User: A histidine on a target helix, surrounded by hydrophobic and acidic side chains, marks this site on H/ACA ribonucleoprotein complex subunit 2-like protein.

Target: MTKVKKEKAGEEETGGTEKSYQELIANINPIANPLASRKLSKKLYKCVKKAAKVKQIRRGVKEVQKFINKGETGIVVFAGDTLPIDVYCHLPIMCEDRSLPYAYVPSKVDLGSSAGSKRPTCVIMIKPHDEYKEAYDECVEEVTSLPKPI

Starting minibinder: SEAEERDRIWRRVFERFGRQLRRILRAIRRGASPAERRHHRRVAMAIYDVLRAEERKGEFSRRLMRYLRRLKRFAEELIEILQ

Predicted complex (target, then binder):
């Protein structure tokens, strides 16, 4: 009499990423600087999520570029695993000209998910708002303290 | 104009690439470790890929295109050195 043993809980999920931070940064483009740490990346994702709930984000290269050119303020978050990276590599320069804080996070899937999107997202701009002022201000401080690109 | 603004912004991008490539050259001269060399090679390749993609689009002034091609050659040379 052969007994069938129960399987452990399923371990796989395919929609979002469950990769460790180390696995994620191994696959980023090496010119994606400055790169947020694991801790800062999680803070940025949480801030994006809060901002998305009150519709205070801009997503995508064209939309973000438009708002930067208008002189809007915010935090600009790039995904460092975007290929080809040339689609937005001019945006960091535009941010610097306007003194906008910006940083790369490791995963376009995680960035998209933080905004409630099932599709990967290569760039999001978080607008300041009273609803999440403390989280936003903390992110600004930490992003601004990151090493500047050469 | 839009074309002039595009040139101005992208020239700044290319200037940053140039600084990164010169930093790689200095690291080669000081005897970078094998791990550092592998990393530097990846950086030079990433820069080369952007320069090649933008060269194919051909959307810059003649002057900026010349600069782009100089940087692309520089990146190629570093990639070969760092094999």
């Amino acid at each position: 009499m052969t007994k069938v043993k129960k399987e452990k809980a399923g371990e796989e999920e395919t929609g979002g990423t469950e990769k460790s931070y180390q696995e994620l940064i191994a696959n980023i483009n090496p010119i994606a600087n400055p790169l947020a740490s694991r801790k800062l990346s999680k803070k940025l994702y949480k801030c994006v999520k809060k901002a998305a709930k009150v519709k205070q984000i801009r997503r995508g290269v064209k939309e973000v570029q438009k708002f930067i050119n208008k002189g809007e303020t915010g935090i600009v978050v790039f995904a460092g695993d975007t290929l080809p990276i040339d689609v937005y590599c001019h945006l960091p320069i535009m941010c610097e000209d306007r003194s906008l804080p910006y940083a790369y996070v490791p995963s376009k899937v995680d960035l998209g998910s933080s905004a409630g999107s099932k599709r990967p997202t290569c760039v999001i701009m978080i607008k300041p708002h009273d609803e999440y002022k403390e989280a936003y201000d903390e992110c600004v401080e930490e992003v601004t303290s990151l090493p500047k690109p050469i | 104009s839009e074309a002039e603004e595009r040139d101005r912004i992208w020239r700044r991008v290319f200037e940053r690439f140039g600084r990164q490539l010169r930093r790689i050259l200095r690291a080669i001269r000081r005897g970078a470790s094998p791990a550092e060399r592998r990393h530097h090679r990846r950086v030079a390749m990433a820069i080369y890929d952007v320069l090649r993609a933008e060269e194919r689009k051909g959307e810059f002034s003649r002057r900026l295109m010349r600069y782009l091609r100089r940087l692309k050659r520089f990146a190629e040379e570093l990639i070969e050195i760092l094999q």

How do they meet?

Model: The structures here are modelled, so every effect on binding is a prediction too. The binder's first helix lies along the target helix bearing that histidine, His90, and reaches the tail at Pro149 and Ile150. Its second helix covers the target's Pro30 loop and Asp86. Each round is compared with the template, the best design so far.

User: What does the swap I47V do?

Model: Binder Ile47, on the second helix, only grazes target Ile31. Shortening it is predicted to be neutral, so the template stays. Valine grazes the same residue, suggesting the extra carbon does little.

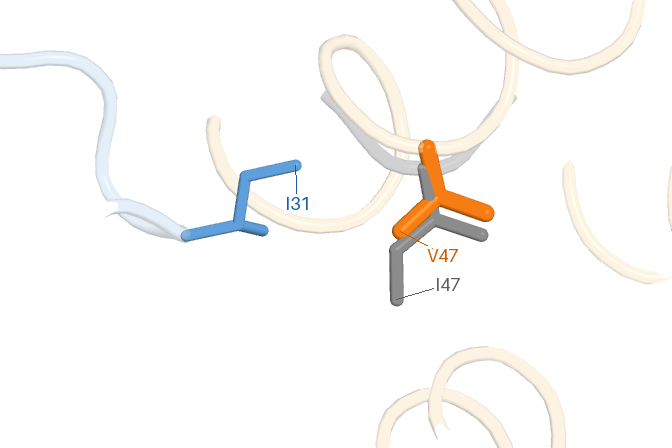
I47V beside target Ile31, with the old side chain gray, the new one orange and target residues blue. Here and below, any dashes link polar atoms that lie close in one sampled model; the discussion ignores those that don't recur across predictions.

User: And V43I with E54K?

Model: Binder Val43 rests on target Pro30, while Glu54 sits near the target's like-charged Asp86. The pair is predicted to be beneficial and enters the template. Ile43 still covers Pro30, and Lys54 lies against Asp86. Binder Val50 and Ala53 gain contacts, while Lys57 loses its salt bridge to Asp86 and Val13 leaves target Cys89. Relief of repulsion is plausible, though this round cannot separate the swaps.

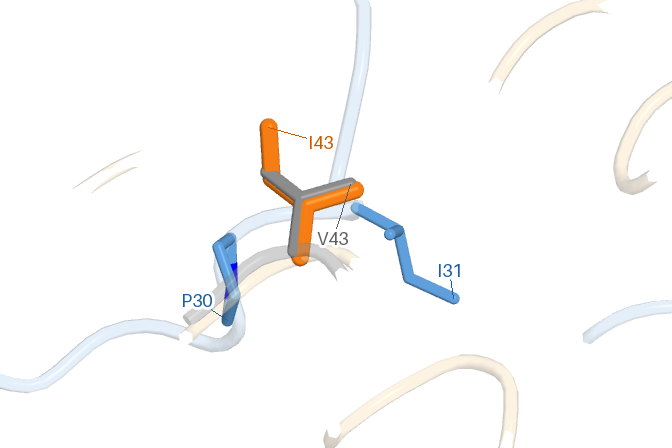
V43I with target Pro30 and Ile31.

User: What about A46V?

Model: Binder Ala46 sits against target Pro30 and Ile31. Valine is predicted to be beneficial and is carried forward. It keeps both contacts and reaches target Ile85, probably filling hydrophobic space that alanine leaves open. Elsewhere, binder Arg16 gains contact with target Ile150, and Phe17 eases off Ile31.

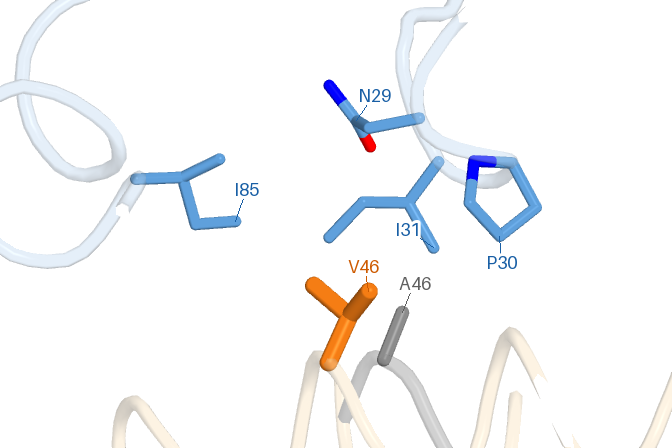
A46V among target Pro30, Ile31 and Ile85.

User: On the first helix, what comes of R12K?

Model: Binder Arg12 lies on target Ile93 and forms a salt bridge with Asp97. This swap is predicted to be beneficial and joins the template. Lysine makes the same contacts, and binder Arg19 loosens from target Ile150, so the contacts don't explain the gain.

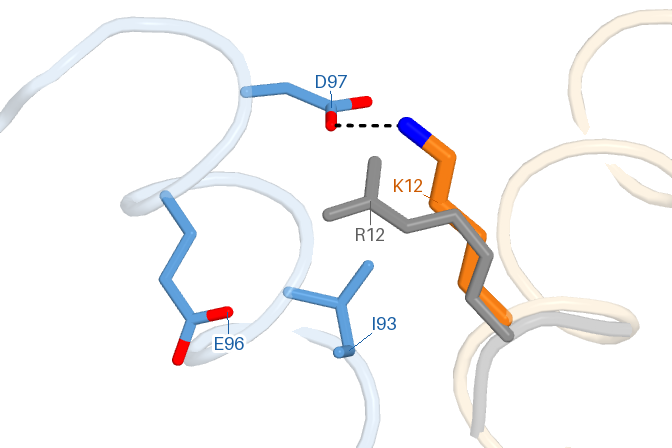
R12K near target Ile93, Glu96 and Asp97.

User: Suppose I43V restores the original valine.

Model: Binder Ile43 covers target Pro30. The reversal is predicted to be neutral, and isoleucine stays. Valine touches both Pro30 and Ile31. Either residue seems to serve, hinting that E54K supplied the earlier pair's gain.

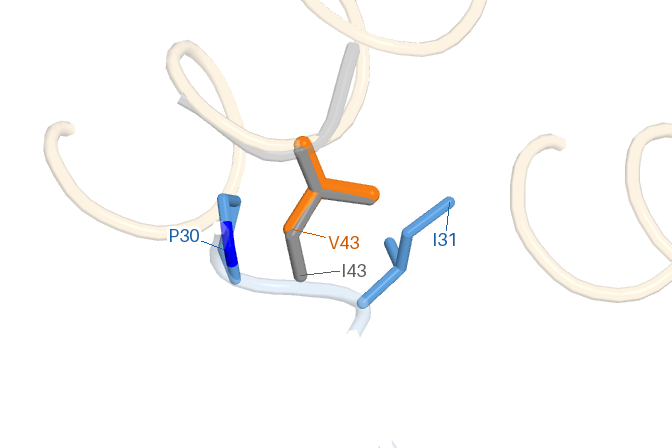
I43V beside target Pro30 and Ile31.

User: How does R16V fare?

Model: Binder Arg16 pairs with target Glu96 and leans on Pro149. Valine is predicted to be strongly deleterious. It merely brushes target Ile150, and probably lacks both the reach and the charge this spot calls for.

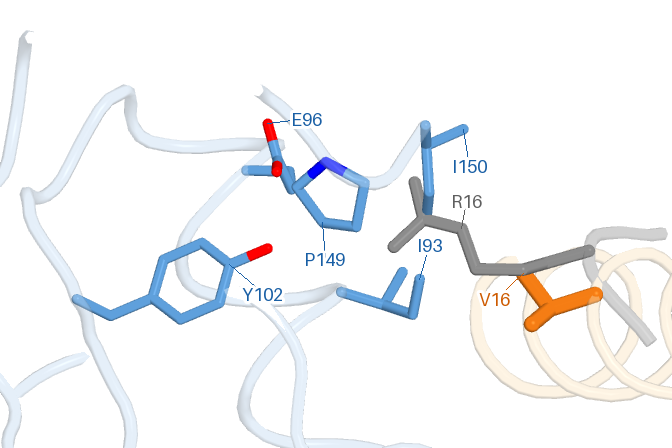
R16V with target Glu96, Pro149 and Ile150.

User: And H39Q?

Model: Binder His39, on the second helix, skims target Pro30. The change is predicted to be neutral and is not kept. Glutamine skims it too, as suits a position at the rim.

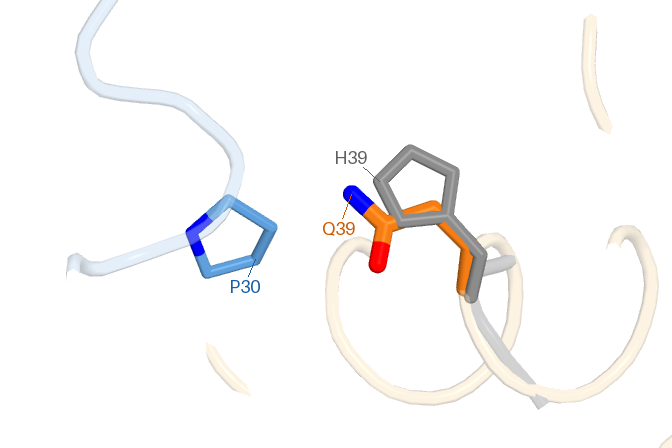
H39Q beside target Pro30.

User: What happens with F17I and K54N together?

Model: Binder Phe17 lightly touches target Ile31 and Cys89, and Lys54 lies against Asp86. Together they are predicted to be strongly deleterious. Ile17 has no lasting target contact and Asn54 hardly reaches Asp86, although binder Lys57 regains its salt bridge there. Lost aromatic bulk, lost positive charge or both could be responsible.

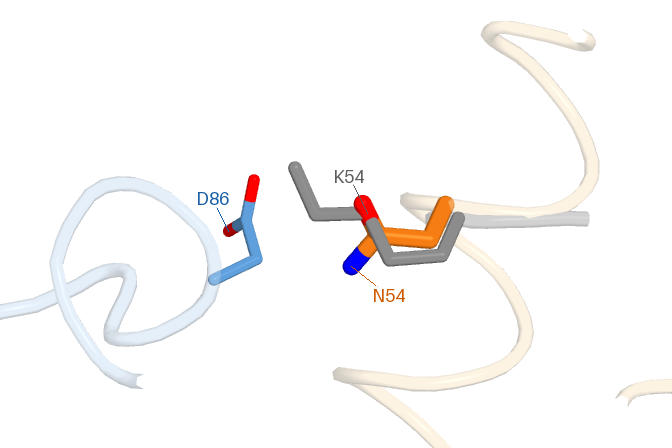
K54N beside target Asp86.

User: What does R16Q do?

Model: It replaces the binder arginine that meets target Glu96 and Pro149. Glutamine is predicted to be deleterious, though less so than valine. It only grazes target Ile93 and Ile150. A longer polar side chain may fit better than valine, but cannot supply the salt bridge.

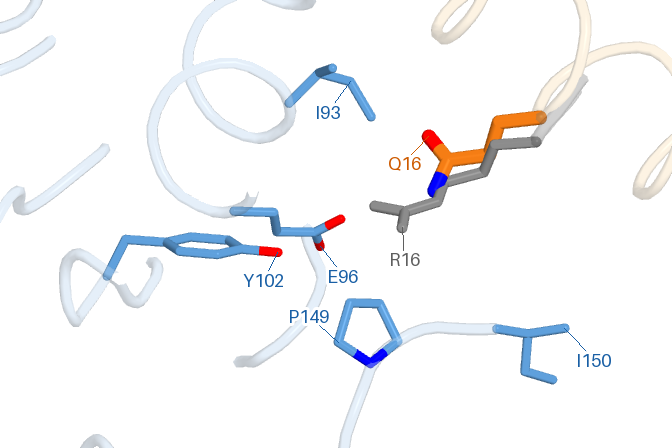
R16Q with target Ile93, Glu96 and Ile150.

User: And I9Q?

Model: Binder Ile9, on the first helix, nestles against target Ile93 and Met94. This swap is predicted to be strongly deleterious. Glutamine keeps only Met94. Binder Arg8 loses its salt bridge to target Asp97, and Arg16 trades Pro149 for Ile93 and a hydrogen bond to the Ile150 backbone. A polar amide probably suits this greasy patch poorly.

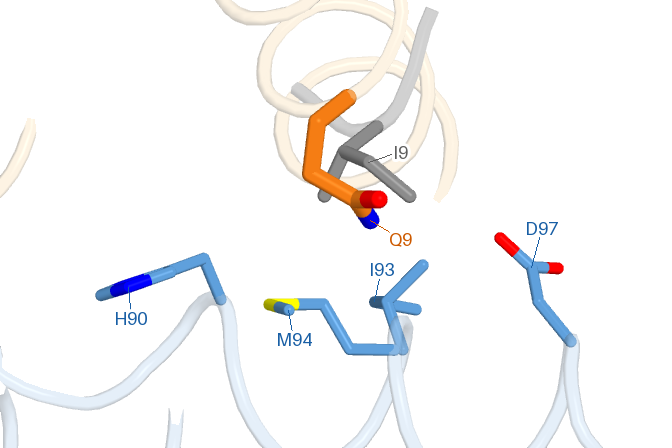
I9Q among target His90, Ile93, Met94 and Asp97.

User: What about V13W?

Model: Binder Val13 sits on target His90 and Ile93. Tryptophan is predicted to be strongly deleterious. It touches target Ile31, Cys89, Pro92 and Ile93, and hydrogen-bonds to the Cys89 backbone. But its neighbours rearrange: binder Ile9 leaves Met94, Trp10 leaves His90, and Arg16 leaves Pro149. The large ring likely disturbs the helix's fit more than the new contacts can repay.

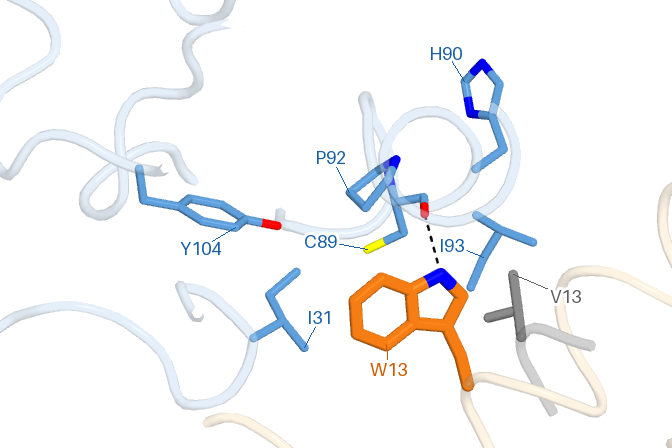
V13W among target Ile31, Cys89, His90, Pro92 and Ile93.

User: Take R8L with R16Q.

Model: Binder Arg8 forms a salt bridge with target Asp97, close to the like-charged Arg98, while Arg16 meets Glu96 and Pro149. The combination is predicted to be strongly deleterious. Leu8 makes no stable contact, Gln16 rests on target Ile93, and binder Ile9 slips off that residue. The drop exceeds that of R16Q alone, suggesting Arg8 also contributes.

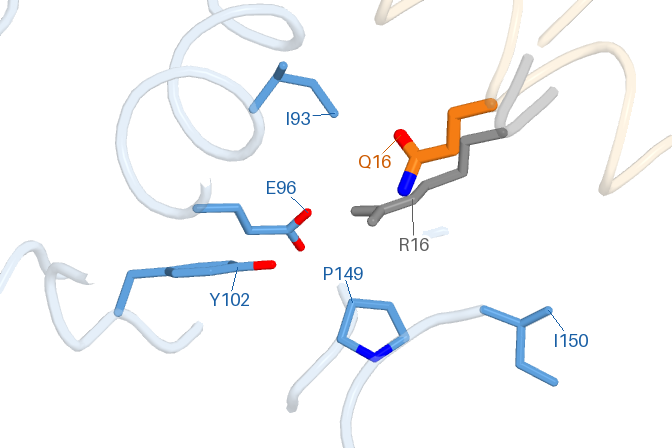
R16Q near target Ile93, Glu96 and Pro149.

User: And R16D with R19S?

Model: Binder Arg16 holds target Glu96 and Pro149, whereas Arg19 just brushes Ile150. These swaps are predicted to be strongly deleterious. Asp16 grazes Ile93 and Ile150, Ser19 loses touch, and binder Ile9 leaves Ile93. An acid replacing Glu96's partner is a likely cause, though the share of R19S is unknown.

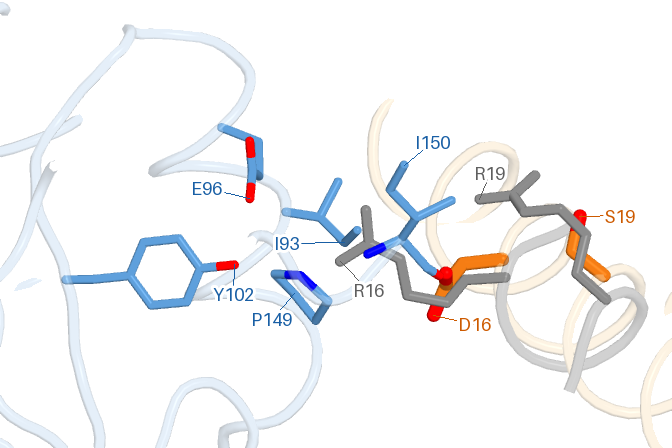
R16D and R19S with target Glu96, Pro149 and Ile150.

User: How about R16Q with I43R?

Model: Binder Arg16 again starts on target Glu96 and Pro149, and Ile43 on Pro30. This pairing is predicted to be strongly deleterious. Gln16 has no persistent contact, and Arg43 touches Pro30 while binder Arg42 comes off it. Since R16Q alone costs less, a long charged residue at 43 may crowd its neighbour.

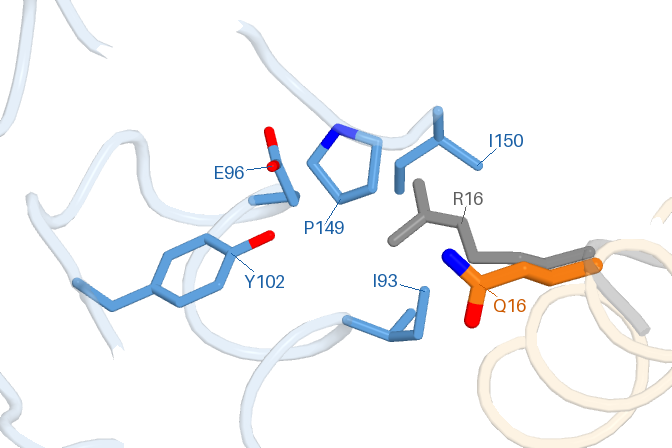
R16Q with target Glu96, Pro149 and Ile150.

User: What does R23A do?

Model: Binder Arg23, late in the first helix, has only glancing contact with target Ile150. Trimming it is predicted to be neutral, leaving the template unchanged. Alanine loses the contact, but binder Arg19 settles onto Ile150 and may compensate.

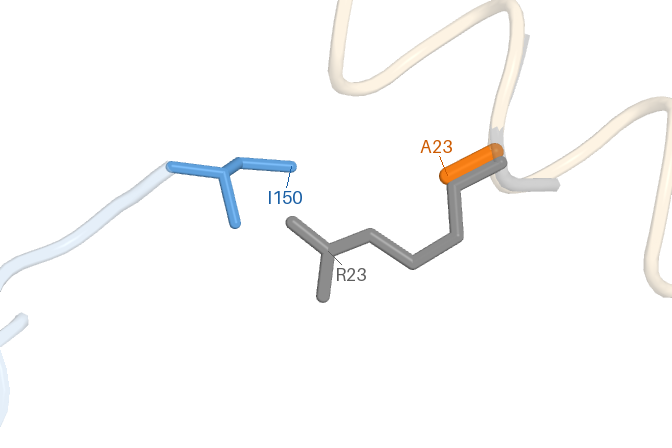
R23A near target Ile150.

User: And I9F?

Model: Binder Ile9 fits against target Ile93 and Met94. Phenylalanine is predicted to be strongly deleterious. The model finds no reliable binding arrangement, so new contacts cannot be read. Given the glutamine result, this position may need both hydrophobicity and a compact shape.

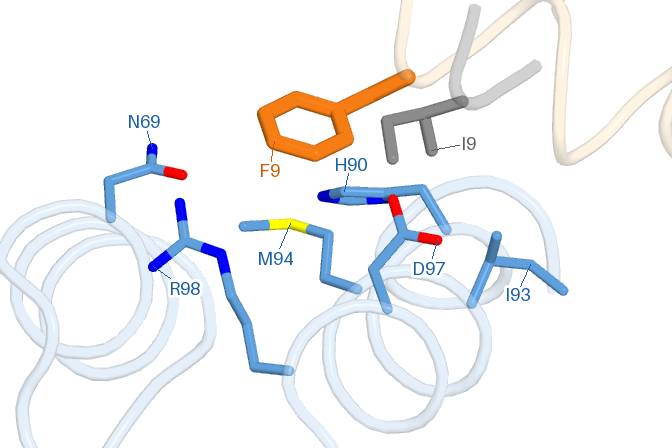
I9F with target His90, Ile93, Met94 and Asp97.

User: What about R23N?

Model: Binder Arg23 just skims target Ile150. Asparagine is predicted to be neutral and is not adopted. It skims the same residue and, like alanine, suggests that charge matters little here.

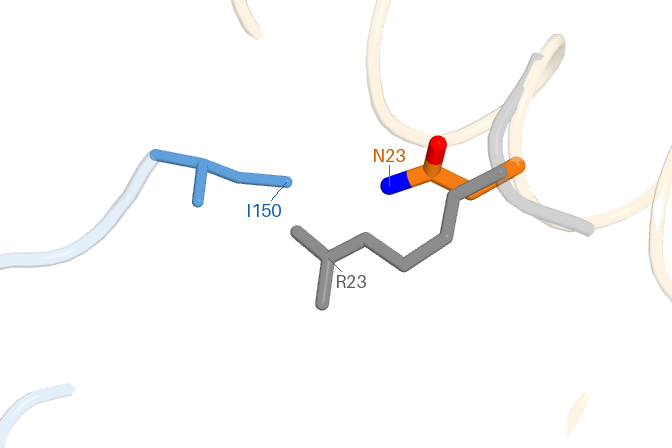
R23N near target Ile150.

User: And K12L?

Model: Binder Lys12 lies on target Ile93 and pairs with Asp97. The swap is predicted to be neutral, so lysine stays. Leucine keeps Ile93 without the salt bridge, while binder Arg16 gains contact with Ile93 and Ile9 loses it. That bridge appears dispensable, perhaps because binder Arg8 also serves Asp97.

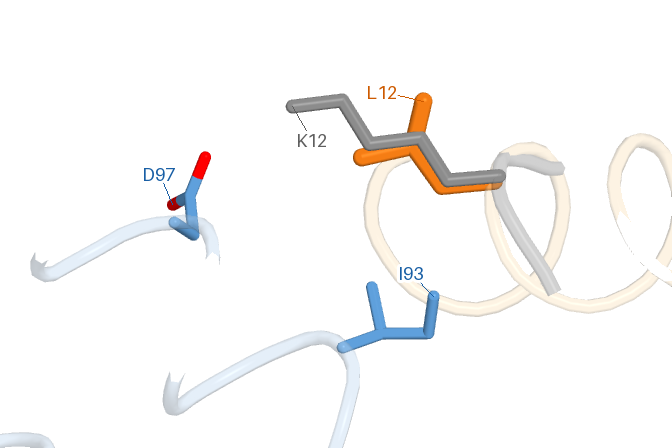
K12L beside target Ile93 and Asp97.

User: Which design comes out best?

Model: The template carrying R12K, V43I, A46V and E54K. It is predicted to bind far better than the start, with a confidently modelled interface.

Final sequence: SEAEERDRIWRKVFERFGRQLRRILRAIRRGASPAERRHHRRIAMVIYDVLRAKERKGEFSRRLMRYLRRLKRFAEELIEILQ

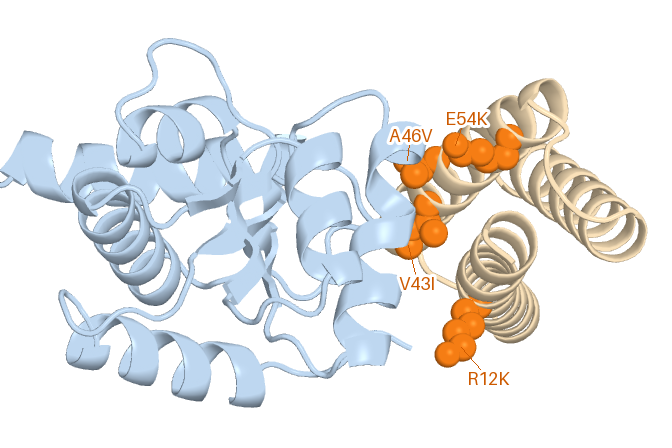
The final complex, with the target pale blue, the binder pale orange and side chains that differ from the start as orange spheres.

User: So what does this target want from a binder?

Model: On the binder's first helix, the predictions favor compact hydrophobic residues, Ile9 and Val13, against the target's His90, Ile93 and Met94 patch. Binder Trp10 covers Cys89 and His90, though no round tests it. Arg16 is favored opposite target Glu96, and probably Arg8 opposite Asp97. Position 12 does better with lysine than arginine and also accepts leucine.

On the second helix, they favor Val46 against target Pro30, Ile31 and Ile85, isoleucine or valine at 43, and probably lysine at 54 beside Asp86. The untested binder residues Arg42, Val50 and Ala53 complete this face, while positions 23, 39 and 47 tolerate the swaps tried.

The predictions argue against replacing Arg16, putting glutamine at 9, or adding large rings at 9 or 13, even a ring that makes new contacts of its own.